# Tuning a minibinder against a Lapidilactobacillus N-acetyltransferase domain

The target was an N-acetyltransferase domain-containing protein from Lapidilactobacillus, possibly represented here by a single domain. The site lay mainly across two helical stretches and their neighboring loops, a surface that mixed hydrophobic and charged side chains.

Target sequence: MKINTKRCQIREFRAKDLVPFMAYHNDLDWMKYQGFKGLTLAAYQQALLEANDDLIQGKQLAVVDLDDQKLIGDLYIRQEGDVFHLGYTIAPQFARQGYATEAVIALIDWLAVYQGARVIRAEVALGNLNSERLLIKLGFQYLTTTDQIKSYELHLR

The binder was an 86-residue minibinder that met this site chiefly through its helices 1 and 4.

Starting binder sequence: SPLSEAEKRQILINRLEGIVEHHETQIRNYENDDGFADKYDFDLEANEAIVRVGNETLERIERENFSASDVAFALIDLFRDHAGII

Predicted complex (target, then binder):
């Protein structure tokens, strides 16, 4: 599976992506609001390269520069029937350049067209205002807060 | 069962229409709630731009007979052109 945007490609992880991925996922200040962090390279390899292709268990996807394949960030998908859970992280050096918006829209459109998605759900740690603003901009509506996690939904039909 | 190109296109047009509707609602909430802008970090100009350009894009989609792929790129460009500078 490959999804192209103007600047990015969304694809499955490759071995060359592991070290760049670990660099920002082990930056604990940057990953303040995220849970997938602080692991060894071997653990990331197992999670990213040896994972099941089944979306029901959850899957990370690489967001890379379309031309030079440099790792920009990652996306997360987990399927629960026709509801899809979505996460994203952009590496700090690519932050605030519109990459999150570009990648997330492309993934949502792919889910709607090719996976029959009816609802996209995203969870945001309490205080993560940047992610919350992005979701609202993209049309997500607040659903509930439980255990300091805000849940947002986007209804596709 | 696979979707036709016309069905894919229509799904994406519906997405664009939904985005425009969402931002129109945000503008109405701003107009009807004196504290809305402060409470929700509201940017009126950004919302108005998305509505204007979104509606212009919907007209172009029909006039220029966009493919499903063209509509998908137009959705991305809508947000890059009006929010992606940051």
């Amino acid at each position: 599976m490959k999804i192209n945007t103007k600047r990015c490609q969304i694809r499955e992880f490759r071995a060359k992506d592991l070290v760049p991925f670990m660099a920002y996922h082990n930056d604990l200040d940057w990953m303040k609001y995220q849970g997938f962090k602080g692991l060894t390279l071997a653990a990331y390899q197992q999670a990213l390269l040896e994972a099941n292709d089944d979306l029901i268990q959850g899957k990370q996807l690489a967001v890379v520069d379309l031309d030079d394949q440099k790792l920009i960030g990652d996306l997360y998908i987990r399927q629960e029937g026709d509801v899809f859970h979505l996460g994203y992280t952009i590496a700090p050096q690519f932050a605030r350049q519109g990459y999150a918006t570009e990648a997330v829209i492309a993934l949502i459109d792919w889910l709607a067209v090719y996976q029959g998605a009816r609802v996209i759900r995203a969870e945001v740690a309490l205080g993560n205002l940047n992610s919350e603003r992005l979701l609202i901009k993209l049309g997500f509506q607040y659903l509930t807060t439980t255990d300091q996690i805000k849940s947002y939904e986007l209804h596709l039909r | 069962s696979p979707l036709s190109e016309a069905e894919k296109r229509q799904i994406l047009i519906n997405r664009l229409e939904g985005i425009v509707e969402h931002h129109e609602t945000q503008i109405r909430n701003y107009e009807n709630d004196d504290g809305f802008a402060d409470k929700y970090d509201f940017d009126l100009e950004a919302n108005e731009a998305i509505v204007r350009v979104g509606n212009e894009t919907l007209e172009r989609i029909e006039r220029e007979n966009f493919s499903a792929s063209d509509v998908a790129f137009a959705l991305i460009d809508l947000f890059r052109d009006h929010a992606g500078i940051i």

Every structure and binding outcome below was predicted from modeled complexes, and none was measured. Each design was built on the baseline, the best design up to that point, and compared with it.

## Helix 1 and the binder's C-terminal loop

When the first design, K8A/L12Y/I85E, was modeled, the complex was destabilized, and the binder could not be placed reliably. In the baseline, binder Lys8 had rested against target Val113 and Tyr114, Leu12 against target Asp109 and Val113, and Ile85 had grazed target Arg96. Alanine may have left that first patch uncovered, or tyrosine may have crowded it, but the effects could not be separated.

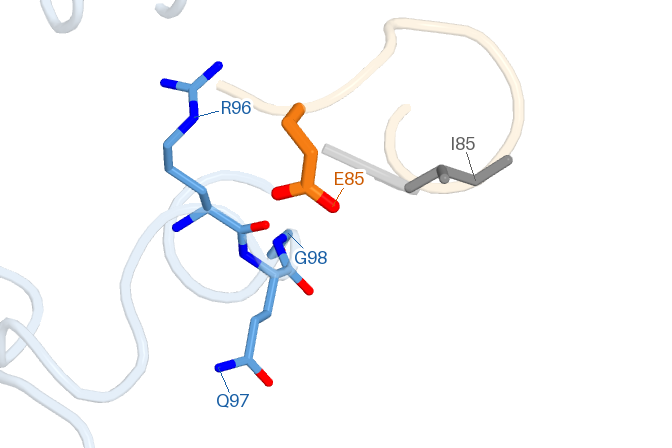
I85E is shown near target Arg96, Gln97 and Gly98, with the old side chain gray, the new one orange and target residues blue. The close-ups each come from a single predicted structure, whose polar contacts are dashed; the text follows the consensus of the predictions, so the two can differ.

After A83L/G84H, predicted affinity was lower, again without a dependable binding geometry. Binder Ala83 had touched target Lys137, while Gly84 had skimmed target Gln97 and Gly98. Both substitutions enlarged very small residues, so the loop plausibly lacked room for at least one of them.

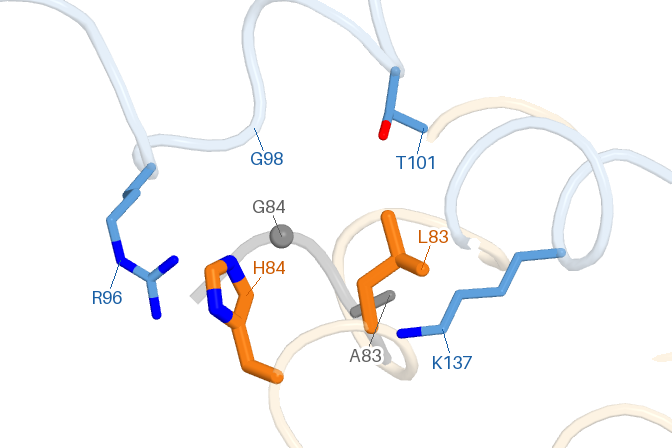
A83L/G84H is shown with target Arg96, Gly98, Thr101 and Lys137.

For predicted binding, A83S was beneficial. Alanine's contact with target Lys137 disappeared and serine made no lasting replacement, so the contacts did not explain the gain. A small polar residue may simply have suited the loop. This design became the baseline.

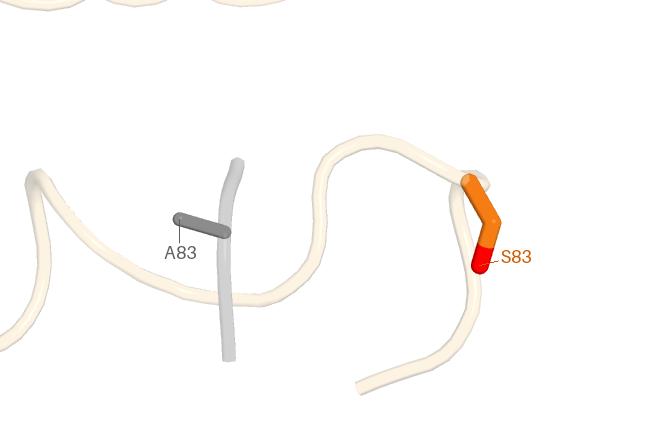
A83S is shown, with no target residue close enough to draw.

The G18E variant reduced predicted binding. Binder Gly18, in helix 1, had made no regular contact, whereas glutamate hydrogen-bonded to the backbone of Arg157, the target's last residue. The added bond was evidently not enough, perhaps because a charged group paid a price for leaving water without gaining a salt bridge.

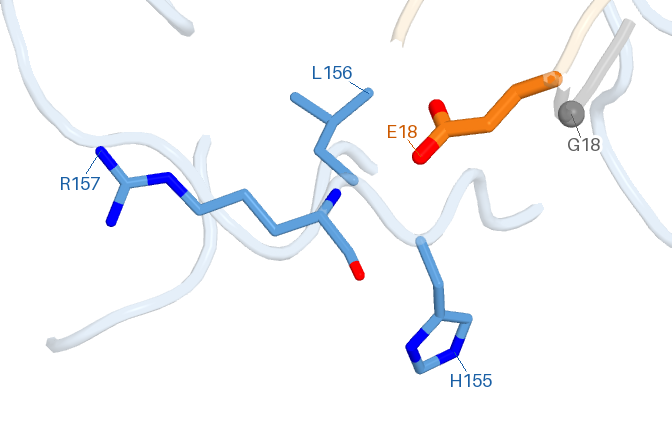
G18E is shown beside target His155, Leu156 and Arg157.

K8L/L12S/R15V was predicted to make the binder hold the target far worse, and no trustworthy pose emerged. Besides altering both binder residues over target Val113, it removed binder Arg15, which had formed a salt bridge with target Asp109 and lain against Ile108 and Leu156. Valine offered neither arginine's charge nor its reach, although any of the three substitutions could have contributed.

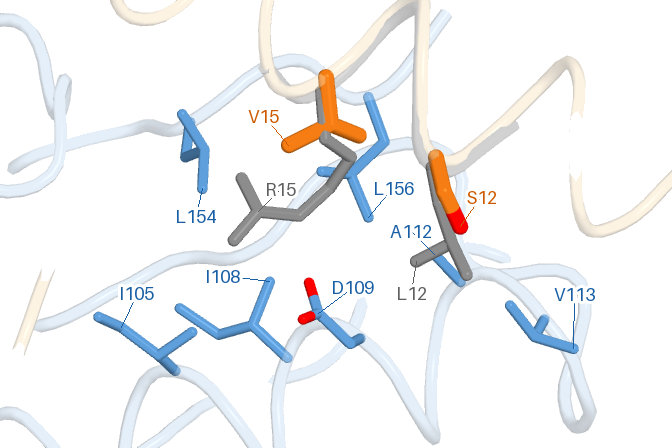
R15V and L12S are shown with target Ile105, Ile108, Asp109, Ala112, Val113, Leu154 and Leu156.

## Helix 4 and the surface around target Ile105

When G18E/A46D/F79V was modeled, the complex was greatly stabilized. Binder Phe79 had contacted target Thr101, Ile105, Lys137 and Leu138, and the smaller valine kept all but Leu138, which binder Ile19 now reached. Binder Glu18 added packing and a salt bridge to its backbone hydrogen bond with target Arg157. Binder Glu17 also paired with that arginine, and binder Lys8 gained a hydrogen bond to target Tyr114. Binder position 46 made no consistent contact before or after.

One reading was that removing the bulky ring let helix 1 settle more closely, though no design tested F79V alone. G18E, unfavorable by itself, was thus part of a favorable combination, and all three substitutions entered the baseline.

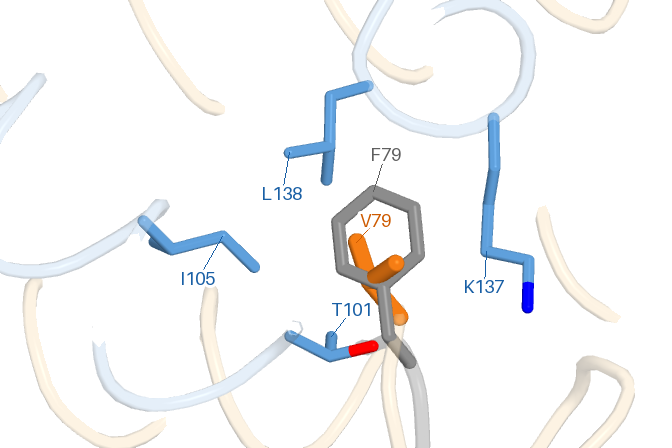
F79V is shown with target Thr101, Ile105, Lys137 and Leu138.

After K8R/L75M/V79S, expected affinity was far lower, and the binder's placement was uncertain. Binder Leu75 and Val79 had both covered target Ile105, a nonpolar surface that serine would match poorly. Methionine changed the shape of that cover, and arginine may have disturbed the bond from binder position 8 to target Tyr114. No single cause was isolated.

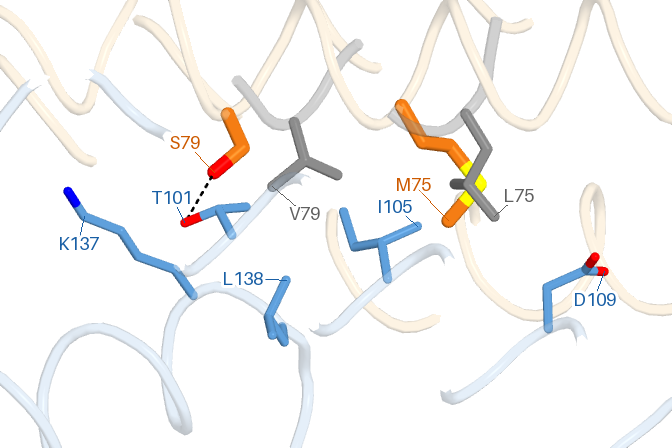
V79S and L75M are shown with target Thr101, Ile105, Asp109, Lys137 and Leu138.

In the predictions, F73T/I85N was beneficial for binding. Binder Phe73 had leaned on target Thr5 and Lys6, whereas threonine only brushed Lys6. Binder Asn85 kept isoleucine's contact with target Arg96 but not with Gln97. Binder Arg80 also came near the like-charged target Lys6. These contacts did not account for the gain, though polar side chains may have suited this polar rim better than hydrophobic ones. Both substitutions were carried into the baseline.

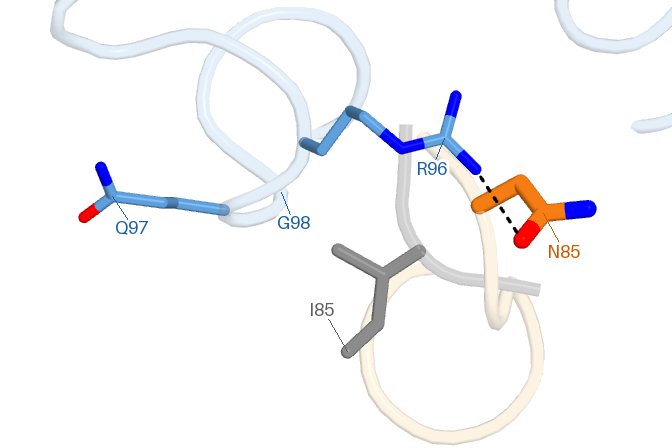
I85N is shown near target Arg96, Gln97 and Gly98.

## The flanks at target Gly139 and Glu102

What H22N did to modeled binding was to reduce it sharply. Like histidine, the binder's asparagine hydrogen-bonded to the backbone of target Ile136 and touched Gly139. Elsewhere, binder Ile76 exchanged target Thr5 for Ala106, binder Ile19 lost target Leu138, and the salt bridge from binder Asp77 to target Lys6 broke. The histidine ring may therefore have helped set the seating of the whole binder, beyond supplying a hydrogen bond.

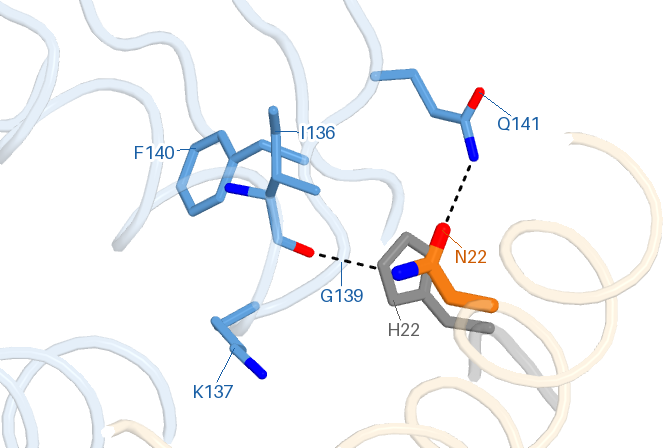
H22N is shown with target Ile136, Lys137, Gly139, Phe140 and Gln141.

R80N made the binder a far worse partner in the calculations. Binder Arg80 had sat near the positive target residues Lys6 and Arg7, but it had also touched Gly98 and formed a salt bridge with Glu102. Asparagine contacted target Gly98 and Thr101 and hydrogen-bonded to the Gly98 backbone, yet could not replace the charge pair. A salt bridge between binder Asp46 and target Lys137, present in the baseline by then, was also lost. Arginine's attraction to Glu102 apparently outweighed the nearby repulsion.

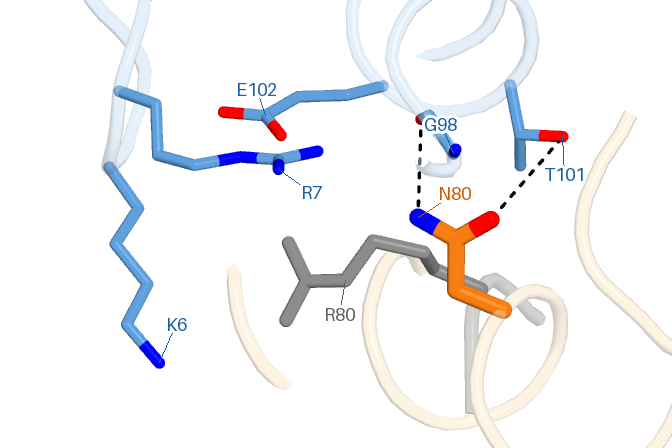
R80N is shown with target Lys6, Arg7, Gly98, Thr101 and Glu102.

## Outlying positions and the helix 4 face

When Y30H/S69D was modeled, the complex was essentially unaffected. Neither binder position engaged the target before or after, which fitted the neutral result. The baseline stayed as it was.

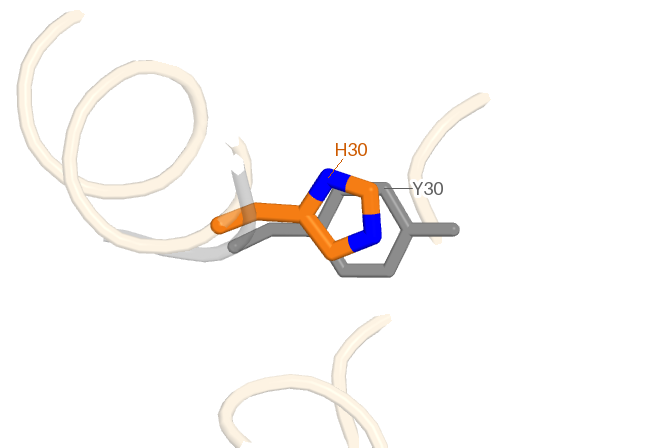
Y30H is shown, with no target residue within drawing distance.

After K8F/V79E, predicted affinity was far lower, with no reliable arrangement of the two proteins. Phenylalanine could not reproduce the side-chain hydrogen bond from binder Lys8 to target Tyr114. Glutamate introduced a charge where binder Val79 had lain against target Thr101 and Ile105, probably a costly place to bury one. Either could have driven the loss.

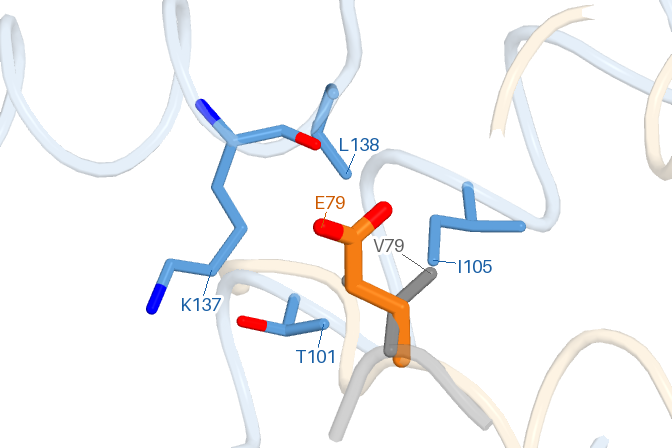
V79E is shown with target Thr101, Ile105, Lys137 and Leu138.

For computed binding, Y30H alone was inconsequential and was not retained. Binder position 30 again stayed clear of the target. Together with the earlier pair, this suggested that S69D also mattered little.

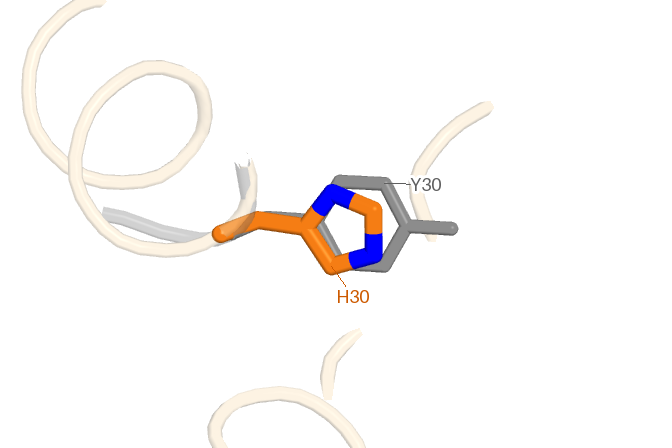
The single substitution Y30H is shown without any nearby target residue.

The T25E/D70E/L75I variant greatly reduced predicted binding. Binder positions 25 and 70 had no persistent contacts in either form. Binder Leu75 had sat firmly on target Ile105, but isoleucine only grazed Ile105 and Asp109. Helix 1 also loosened, as binder Lys8 lost its bond to target Tyr114, Asn14 left target Arg157 and Ile19 left target Leu138. Isoleucine branches closer to the backbone than leucine, so it may have fitted this spot poorly despite being the same size.

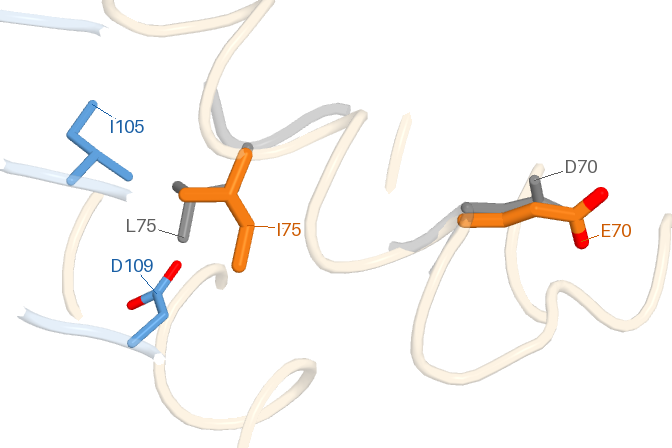
L75I and D70E are shown with target Ile105 and Asp109.

T25E/L75I was likewise predicted to make the binder bind far worse. Binder Glu25 just reached target Gln141, binder Ile75 again met target Ile105 and Asp109 only lightly, and binder Ile19 again lost target Leu138. The decline therefore did not require D70E.

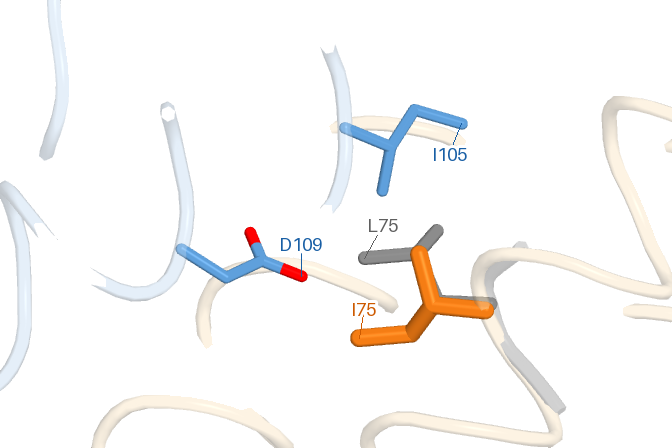
L75I is shown beside target Ile105 and Asp109.

When D70E was modeled alone, the stability of the complex hardly changed. Neither aspartate nor the longer glutamate at this binder position engaged the target, and the baseline was kept.

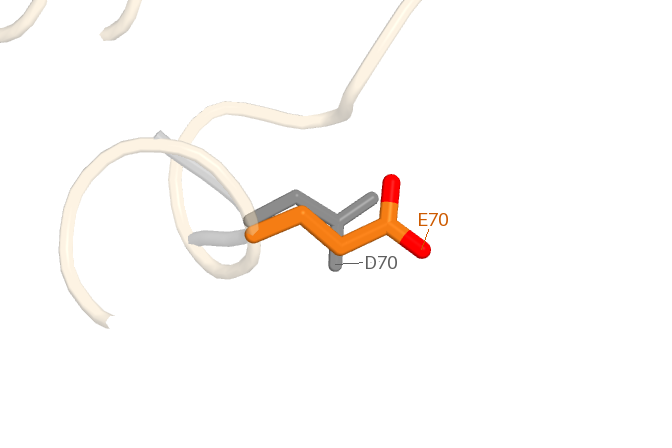
D70E is shown, with no target residue near enough to include.

After T25E/S67P/L75I, expected affinity was lower. Neither serine nor proline at binder position 67 contacted the target. Binder Glu25 brushed target Gln141, Ile75 kept only a weak touch on target Ile105 and Asp109, and Ile19 lost target Leu138. The drop was milder than with T25E/L75I, for reasons the contacts did not reveal. L75I remained the likelier cause of these losses, but it was never separated from T25E.

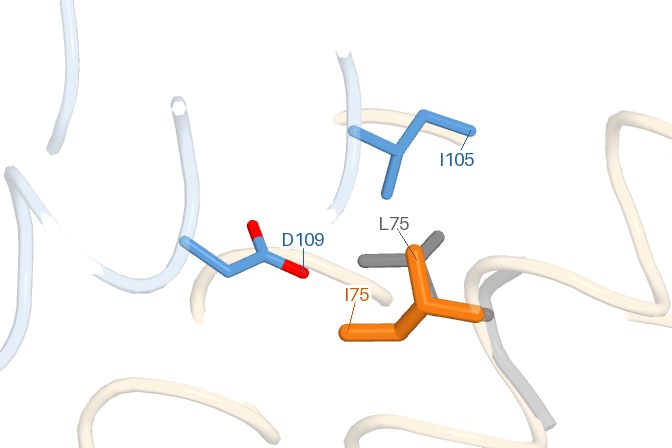
L75I, from the T25E/S67P/L75I design, is shown with target Ile105 and Asp109.

For predicted binding, V79Y was very harmful. Tyrosine kept valine's contacts with target Thr101 and Ile105, reached Leu138 and hydrogen-bonded to the backbone of Lys137. However, binder Lys8 lost its bond to target Tyr114, Ile11 left target Val113 and Asn14 left target Arg157. The ring seemed to win local contacts by displacing helix 1, consistent with the earlier gain in the design that replaced Phe79.

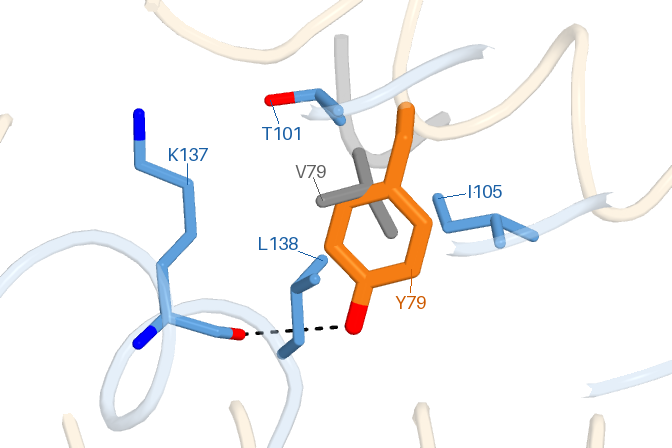
V79Y is shown with target Thr101, Ile105, Lys137 and Leu138.

## The assembled interface

The best design overall carried G18E/A46D/F73T/F79V/A83S/I85N. It was predicted to bind far better than the starting binder, and its interface was modeled with confidence.

Final binder sequence: SPLSEAEKRQILINRLEEIVEHHETQIRNYENDDGFADKYDFDLEDNEAIVRVGNETLERIERENFSASDVATALIDLVRDHSGNI

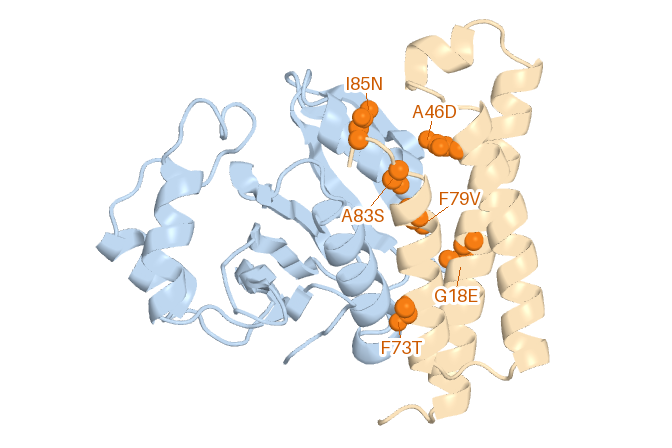
The whole final complex is shown with the target pale blue, the binder pale orange and the side chains that differ from the start as orange spheres.

## What the target wanted from a binder

On helix 4, the predictions favored a compact hydrophobic residue at binder position 79, beside Leu75 and Ile76 over target Ile105. Tyrosine at 79 was strongly disfavored, as were combinations containing serine or glutamate there, or isoleucine or methionine at 75. Binder Arg80, paired with target Glu102, was worth keeping despite its positive neighbors.

On helix 1, they favored retaining Lys8 and Leu12 over the target's Val113 patch and Arg15 opposite target Asp109, although these were only ever changed in groups. Histidine at binder position 22 clearly outperformed asparagine against target Ile136 and Gly139. Binder Glu17, Glu18 and Glu21 formed an acidic cluster around target Arg157, but Glu18 appeared in a better design only alongside Val79 and Asp46, the latter eventually pairing with target Lys137.

At the rim, the predictions preferred small or modestly sized polar residues, namely binder Ser83 and the pair Thr73 and Asn85, and disfavored added bulk at 83 and 84 together. Binder positions 30, 69 and 70 were indifferent to the substitutions tried. Above all, the models favored side chains that let both helices sit on the target at once, and an extra local hydrogen bond did not make up for contacts lost elsewhere.